# Side-chain edits in an antibody Fv designed against an Ignisphaera AbrB/MazE/SpoVT protein

The binder covers a surface near the target's C terminus, formed by a short helix, the tail that follows it and neighbouring strands. The target is an AbrB/MazE/SpoVT family DNA-binding domain-containing protein from Ignisphaera. All structures and binding effects described here are computed, and none has been measured.

Target sequence: MEQTLSKKIRVREVEVRRIIGKKNVKNKTYSYEYYTLSLNLYVPRNIVERYGYEFVVIRDEDKGIITLMPKKLAEEQGIISK

Starting Fv: VH: QVQLQESGPGLVKPSETLSLTCTVSGFTGPNWNIHWVRQAPGKGLEWLGVIFFIGLIVYNTPFTSRLTISVDTSKNQFSLKLSSVTAADTAVYYCARIYYNAFVHWGQGTLVTVSS VL: EIVLTQSPDFQSVTPKEKVTITCRASQSVDTYLHWYQQKPDQSPKLLIKHASTLQSGIPSRFSGSGSGTDFTLTINSLEAEDAATYYCQQSSSFPLTFGQGTKLEIK

Computed backbone of the complex, before any changes:
């Protein structure tokens, strides 16, 4: 469910999924687990028109924050070079 | 236009903490980056670190244990703290801003001398 | 860490001559190499961005070339006001790094 906090701010709750994967190596099966977010995000048209289709995902593990932002904006501000 | 100005004490005693502020005016939106660069007398430029508007901070490796970069967004003030200083930390300290990967805006710089 | 090595460290030059300064990167920086001029007691000033793009307000006697690891700053017909120290700087990866500088003096 998406909530509107102000004129141009939306909030959506999502949950991390725990996934168990299996891999066979030399006739033995190994299990591993990982955590994902399944995001079907609506991207506002004006953002796509301004910045294009490419985005970056920045994972700051020290702060526990994951940022999705347009690649062109990240380049403009020097977060990435390419 | 964007203007940056460094301020802080010019003299710091060894083993103490060097503390500087960069005051920024002329930001026209929510996106920004502020870098710190220093220059020892007669020497070259040394990049110290950056803070980005998304809260991401990157430090140059030799400084990761001693350097703290922060921001007070309500005042457009960016802070540098360098702990346990020695004479090797004597330098002119600059804040600077990147636009499309190049340092387009620089403060005037402030000399900090580490001496007894 | 990407090390930038400039050459020469120092050069004394007669006015109106052509000056060439090189910057060599320890690994490819693509075109993310920028040039700055710094006069005594002043902040650095951007001259050339992205290897070859002249910054607005910079005289056309300044030009830059190169990509990858080898870069050149050229001053075509040196003027007295160009006496300064010149730095290259890469923005390809963190940490951002500067060359050691090239000091130009006028004979």
């Amino acid at each position: 469910m998406e909530q509107t906090l102000s004129k141009k701010i939306r909030v959506r709750e999502v949950e991390v999924r725990r996934i168990i994967g299996k891999k066979n190596v030399k006739n033995k099966t190994y299990s591993y687990e990982y955590y994902t977010l399944s995001l079907n995000l609506y991207v506002p048209r004006n953002i796509v028109e301004r910045y294009g289709y490419e985005f970056v995902v920045i994972r700051d593990e020290d702060k526990g924050i994951i940022t999705l932002m347009p690649k062109k904006l990240a380049e403009e501000q020097g977060i990435i070079s390419k | 236009q964007v203007q940056l100005q460094e301020s802080g004490p010019g003299l710091v005693k060894p083993s103490e903490t060097l503390s500087l502020t960069c005051t920024v005016s002329g930001f026209t939106g929510p996106n920004w980056n502020i870098h710190w660069v220093r220059q020892a007398p007669g020497k070259g430029l040394e990049w110290l670190g950056v803070i980005f508007f998304i809260g991401l901070i990157v430090y140059n490796t030799p400084f990761t244990s001693r350097l703290t970069i922060s921001v007070d967004t309500s005042k457009n003030q960016f802070s540098l703290k360098l702990s346990s200083v020695t004479a090797a930390d004597t330098a002119v300290y600059y804040c600077a801003r990147i636009y499309y990967n190049a340092f387009v805006h620089w403060g005037q710089g402030t000399l900090v001398t580490v001496s007894s | 860490e990407i090390v930038l090595t400039q050459s020469p460290d120092f050069q004394s030059v007669t006015p109106k001559e052509k000056v060439t300064i090189t910057c060599r990167a320890s690994q490819s920086v693509d075109t993310y190499l920028h040039w700055y001029q710094q006069k005594p007691d002043q902040s650095p000033k951007l001259l050339i961005k992205h290897a070859s793009t002249l910054q607005s307000g910079i005289p056309s006697r300044f030009s830059g070339s190169g990509s990858g690891t080898d870069f050149t700053l050229t001053i075509n017909s040196l003027e007295a006001e160009d006496a300064a120290t010149y730095y290259c700087q890469q923005s390809s990866s963190f940490p951002l790094t500067f060359g050691q500088g090239t000091k130009l003096e006028i004979k």

Numbering is sequential along each chain, and binder residues are labelled VH or VL. Initially, VH CDR-H1 and CDR-H3 meet the target helix around E76 and Q77, while CDR-H2 reaches from target T67 and M69 to G78 and I79. VL contacts target S81 and K82 in the tail. Each mutant is made from, and compared with, the best design so far, called the template.

## 1. VH N101H and VL S91L

Together, VH N101H in CDR-H3 and VL S91L in CDR-L3 are predicted to be neutral. Where asparagine only grazes the target, histidine hydrogen-bonds to the backbone of target E75 and packs against E75 and K82. The leucine, like serine, just brushes target S81. VH N31 loses its packing with target Q77, which may offset these gains and new contacts between VL H50 and target K82. The template is unchanged.

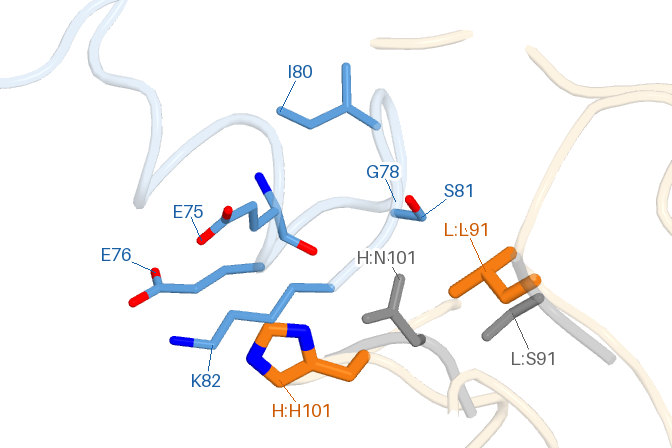
VH N101H and VL S91L, with old side chains gray, new ones orange, and target residues including E75, S81 and K82 blue. In every panel, a dashed line is a polar contact in that particular model; some don't hold up in repeat predictions, and the text doesn't count them.

## 2. VL F94L

VL F94L, in CDR-L3, gives a far poorer predicted binder and is dropped. The phenylalanine lies only lightly against target G78 and I79, yet the leucine mutant cannot be placed reliably on the target. Such sparse contacts do not explain so large a loss.

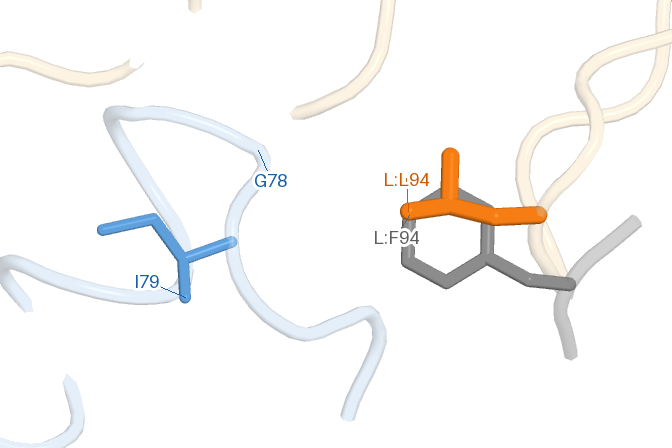
VL F94L beside target G78 and I79.

## 3. VL S91F

Predicted affinity holds level with VL S91F. Serine makes marginal contact with target S81, whereas the larger phenylalanine rests against target G78. This added nonpolar contact brings no evident advantage, and the template keeps serine.

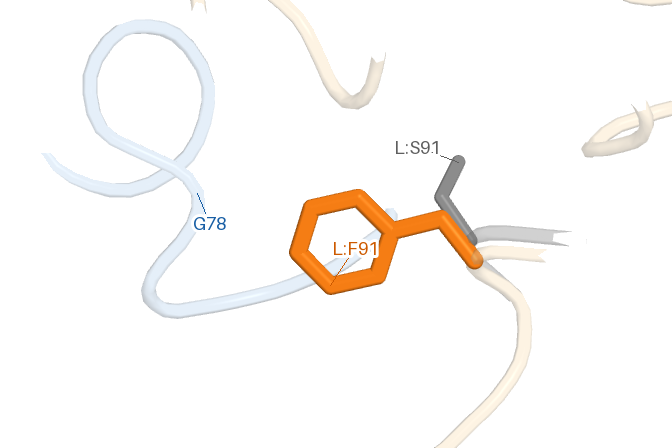
VL S91F beside target G78.

## 4. VH N31H and VL S92R

With VH N31H in CDR-H1 and VL S92R in CDR-L3, predicted affinity rises. Histidine packs against target L73 and Q77, as asparagine does. Arginine keeps the backbone hydrogen bond to target S81 and adds one from its side chain. Either the broader face of the ring or the added bond could help, but the edits are not tested separately. Both enter the template.

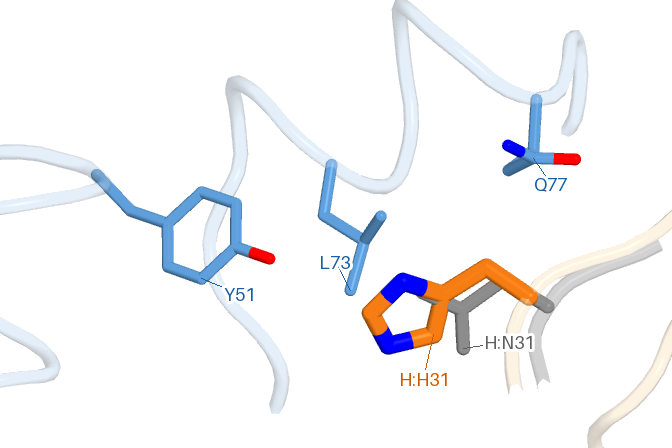
VH N31H with target Y51, L73 and Q77.

## 5. VL Y32N

The CDR-L1 mutant VL Y32N is superior by the score and becomes the template. Tyrosine packs against target S81 and K82, which the smaller asparagine hardly reaches, and VL R92 loses its backbone hydrogen bond to target S81. These losses do not explain the gain, although a bulky ring may constrain the target's tail unfavorably.

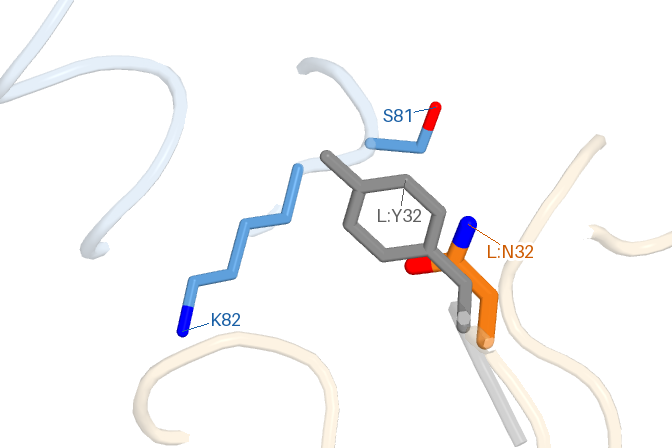
VL Y32N with target S81 and K82.

## 6. VH H31M and VH G55V

Combining VH H31M with VH G55V in CDR-H2 is predicted to be strongly deleterious. In the template, histidine lies against target L73 and Q77, and the glycine backbone hydrogen-bonds to target K63. The mutant has no dependable modelled pose. Branched valine may distort a loop shaped around glycine, or methionine may replace the ring poorly, and these possibilities cannot be separated. Neither edit is kept.

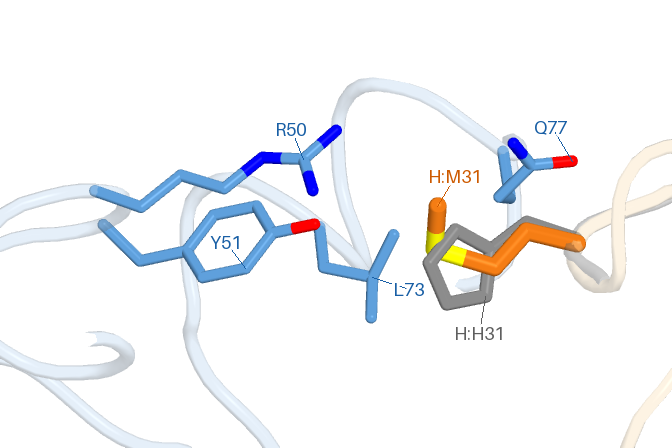
VH H31M with target R50, Y51, L73 and Q77.

## 7. VL R92K

VL R92K leaves predicted affinity about the same. Arginine has only slight contact with target S81 in this template, and lysine restores the backbone hydrogen bond to it. The two long, positively charged side chains appear interchangeable here, and arginine stays.

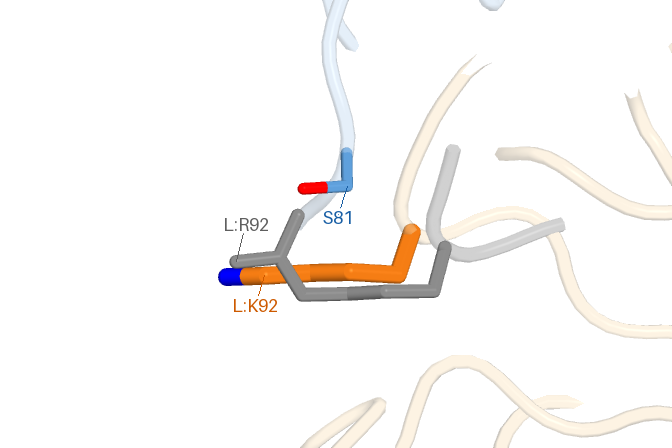
VL R92K beside target S81.

## 8. VH T28S

The CDR-H1 edit VH T28S is predicted to be neutral. Neither residue makes a persistent target contact, so removing the methyl group probably changes little at the interface. The template retains threonine.

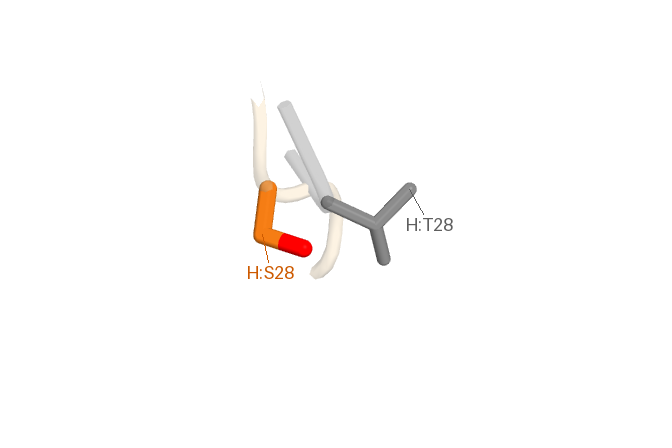
VH T28S, with no target residue near enough to draw.

## 9. VH G55Y

Predicted affinity falls with VH G55Y. The backbone hydrogen bond to target K63 survives, and VH I54 gains packing against target M69, so the contacts do not account for the decline. Glycine allows backbone angles that are costly for other residues, and CDR-H2 may rely on that freedom, an inference also consistent with mutant 6. Glycine is retained.

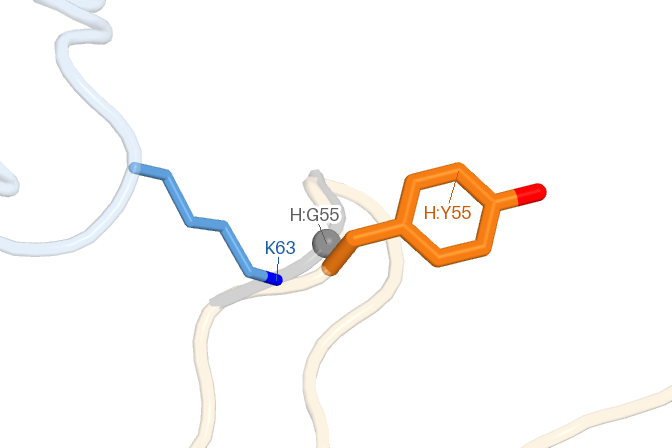
VH G55Y beside target K63.

## 10. VH I98T and VH N101G

The CDR-H3 pair VH I98T and VH N101G yields a better predicted binder. Isoleucine skims target E76, Q77 and G78, while threonine skims only E76 and Q77. Glycine gives up asparagine's faint contacts with target E75 and the tail.

Elsewhere, the backbone of VH N33 gains a hydrogen bond to target Q77, and that of VL R92 regains its bond to target S81. Smaller side chains may let neighbouring loops settle against the target, though neither edit can be credited alone. Both are carried forward.

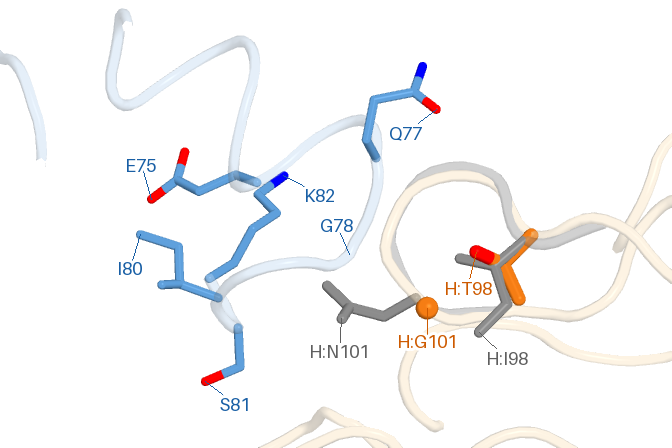
VH I98T and VH N101G with target E75, Q77, G78, I80, S81 and K82.

## 11. VL D30S and VL F94M

VL D30S in CDR-L1, together with VL F94M, gives a comparable predicted binder, and the template stands. VL position 30 has no stable target contact before or after. Methionine keeps phenylalanine's light touch on target G78, though not on I79. An aromatic ring therefore seems dispensable at VL 94 in this setting, and flexible methionine may fit where the branched leucine of mutant 2 does not.

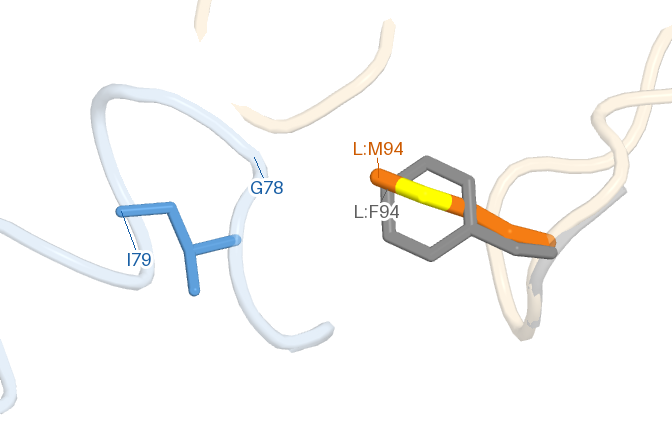
VL F94M beside target G78 and I79.

## 12. VH F53M and VH Y100K

The mutant carrying VH F53M in CDR-H2 and VH Y100K in CDR-H3 is inferior by the score. Methionine keeps phenylalanine's packing against target L73 and Q77 but loses M69. Lysine preserves tyrosine's packing and main-chain hydrogen bond with target E76 but loses E75 and K82, despite a charge suited to the glutamates.

Target Q77 also loses packing from VH H31 and the backbone bond from VH N33, while gaining contact with VH F52. Reduced aromatic surface is a plausible cause, with each edit's share unknown. Both are dropped.

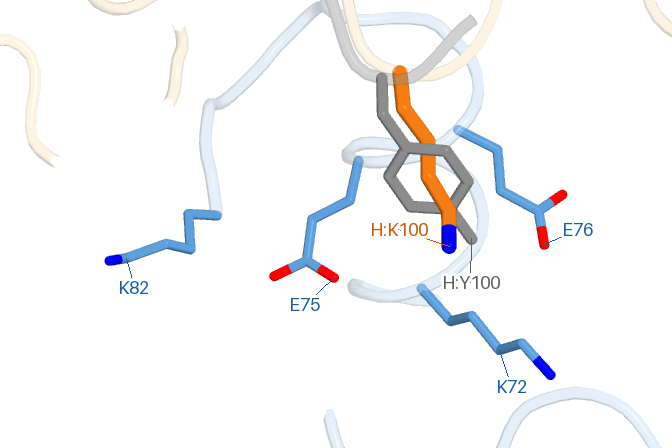
VH Y100K with target K72, E75, E76 and K82.

## 13. VH F52L

Predicted affinity falls sharply with VH F52L in CDR-H2. Phenylalanine covers target G78 and I79, whereas leucine packs only against I79. Around target Q77, VH N33 loses hydrogen bonds and VH H31 exchanges packing for a backbone bond. Glycine leaves the target's main chain exposed, and a flat ring probably covers it better than a branched side chain. The template is unchanged.

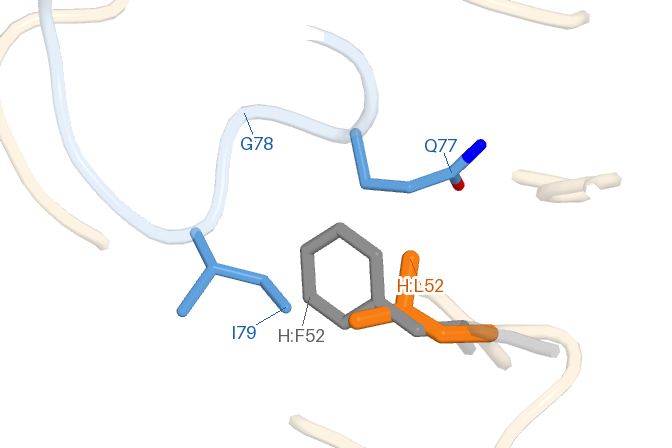
VH F52L with target Q77, G78 and I79.

## 14. VH F52Q

VH F52Q makes a much poorer predicted binder and is not kept. Glutamine retains packing against target I79, which VH I54 now also contacts, but loses target G78. The hydrogen bonds to target Q77 persist this time. The loss shared with the leucine mutant is thus the packing on target G78, which supports a role for the ring there.

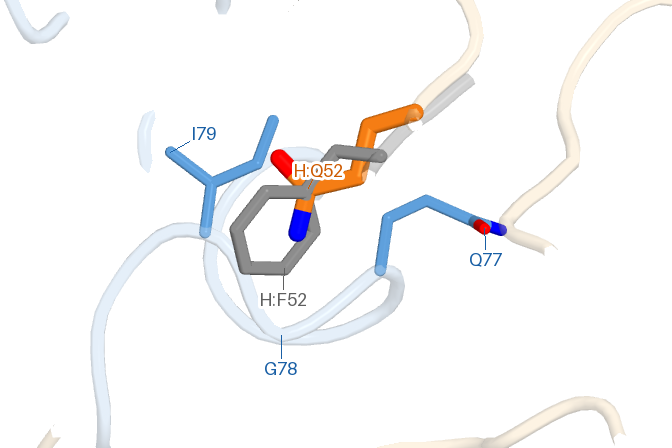
VH F52Q with target Q77, G78 and I79.

## 15. VH F53I and VH I54M

The adjacent CDR-H2 edits VH F53I and VH I54M are predicted to be highly deleterious. Isoleucine at VH 53 still meets target M69, L73 and Q77, but methionine at VH 54 loses the packing against target T67 and M69 and finds no lasting replacement. VH H31 also loses packing with target Q77.

New contacts of VH F52 with target Q77 and VH L56 with target I79 evidently do not compensate. Reduced coverage of the target's strand may be responsible, although loss of the ring could contribute. The template stands.

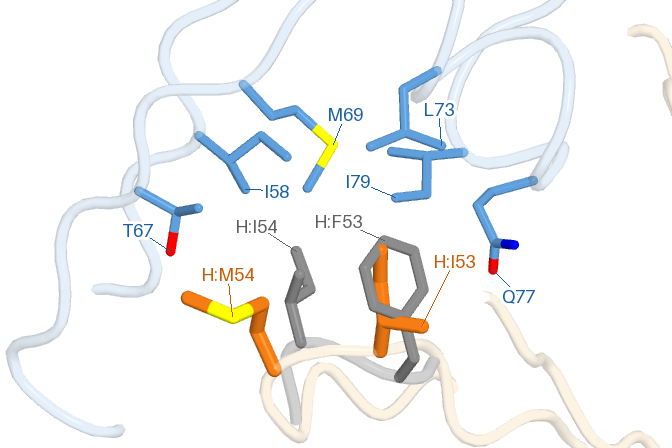
VH F53I and VH I54M with target I58, T67, M69, L73, Q77 and I79.

## The final design and what the target favors

The best design overall is mutant 10, which carries VH N31H, I98T and N101G with VL Y32N and S92R. It is a far better predicted binder than the starting Fv, and its interface is modelled with confidence.

Final Fv: VH: QVQLQESGPGLVKPSETLSLTCTVSGFTGPHWNIHWVRQAPGKGLEWLGVIFFIGLIVYNTPFTSRLTISVDTSKNQFSLKLSSVTAADTAVYYCARTYYGAFVHWGQGTLVTVSS VL: EIVLTQSPDFQSVTPKEKVTITCRASQSVDTNLHWYQQKPDQSPKLLIKHASTLQSGIPSRFSGSGSGTDFTLTINSLEAEDAATYYCQQSRSFPLTFGQGTKLEIK

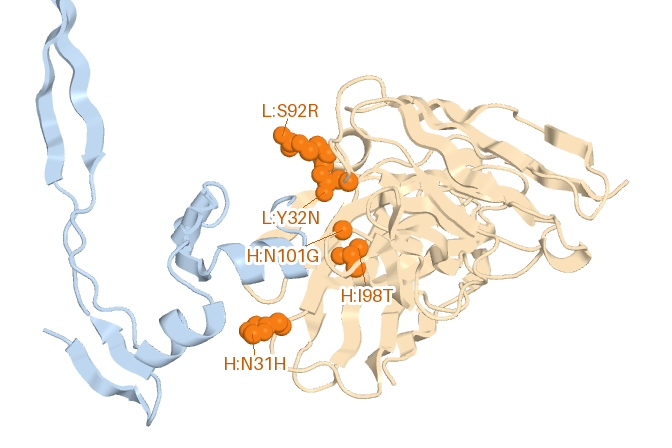
The final complex, with the target pale blue, the binder pale orange and side chains that differ from the start as orange spheres.

The predictions favor an interface carried mainly by VH. CDR-H2 supplies the nonpolar surface, with VH F52 over target G78 and I79, VH F53 against target M69, L73 and Q77, and aliphatic VH I54 and L56 on the target's strands. The case for an aromatic ring is clearest at VH 52, since VH F53, I54 and Y100 change only in paired edits.

On the helix, target Q77 is held by packing from VH H31 and by hydrogen bonds from polar VH N33 and the VH W32 backbone. Aromatic VH Y99 and Y100 cover target E76, and in the tail target S81 bonds to the VL R92 backbone.

Around this core, the predictions favor small residues at VH 98 and 101 taken together, asparagine over tyrosine at VL 32, and arginine or lysine equally at VL 92. They disfavor replacing VH G55 with a bulky residue, removing the central aromatic rings, and placing leucine at VL 94. Extra contacts with the target's tail do not by themselves raise predicted affinity.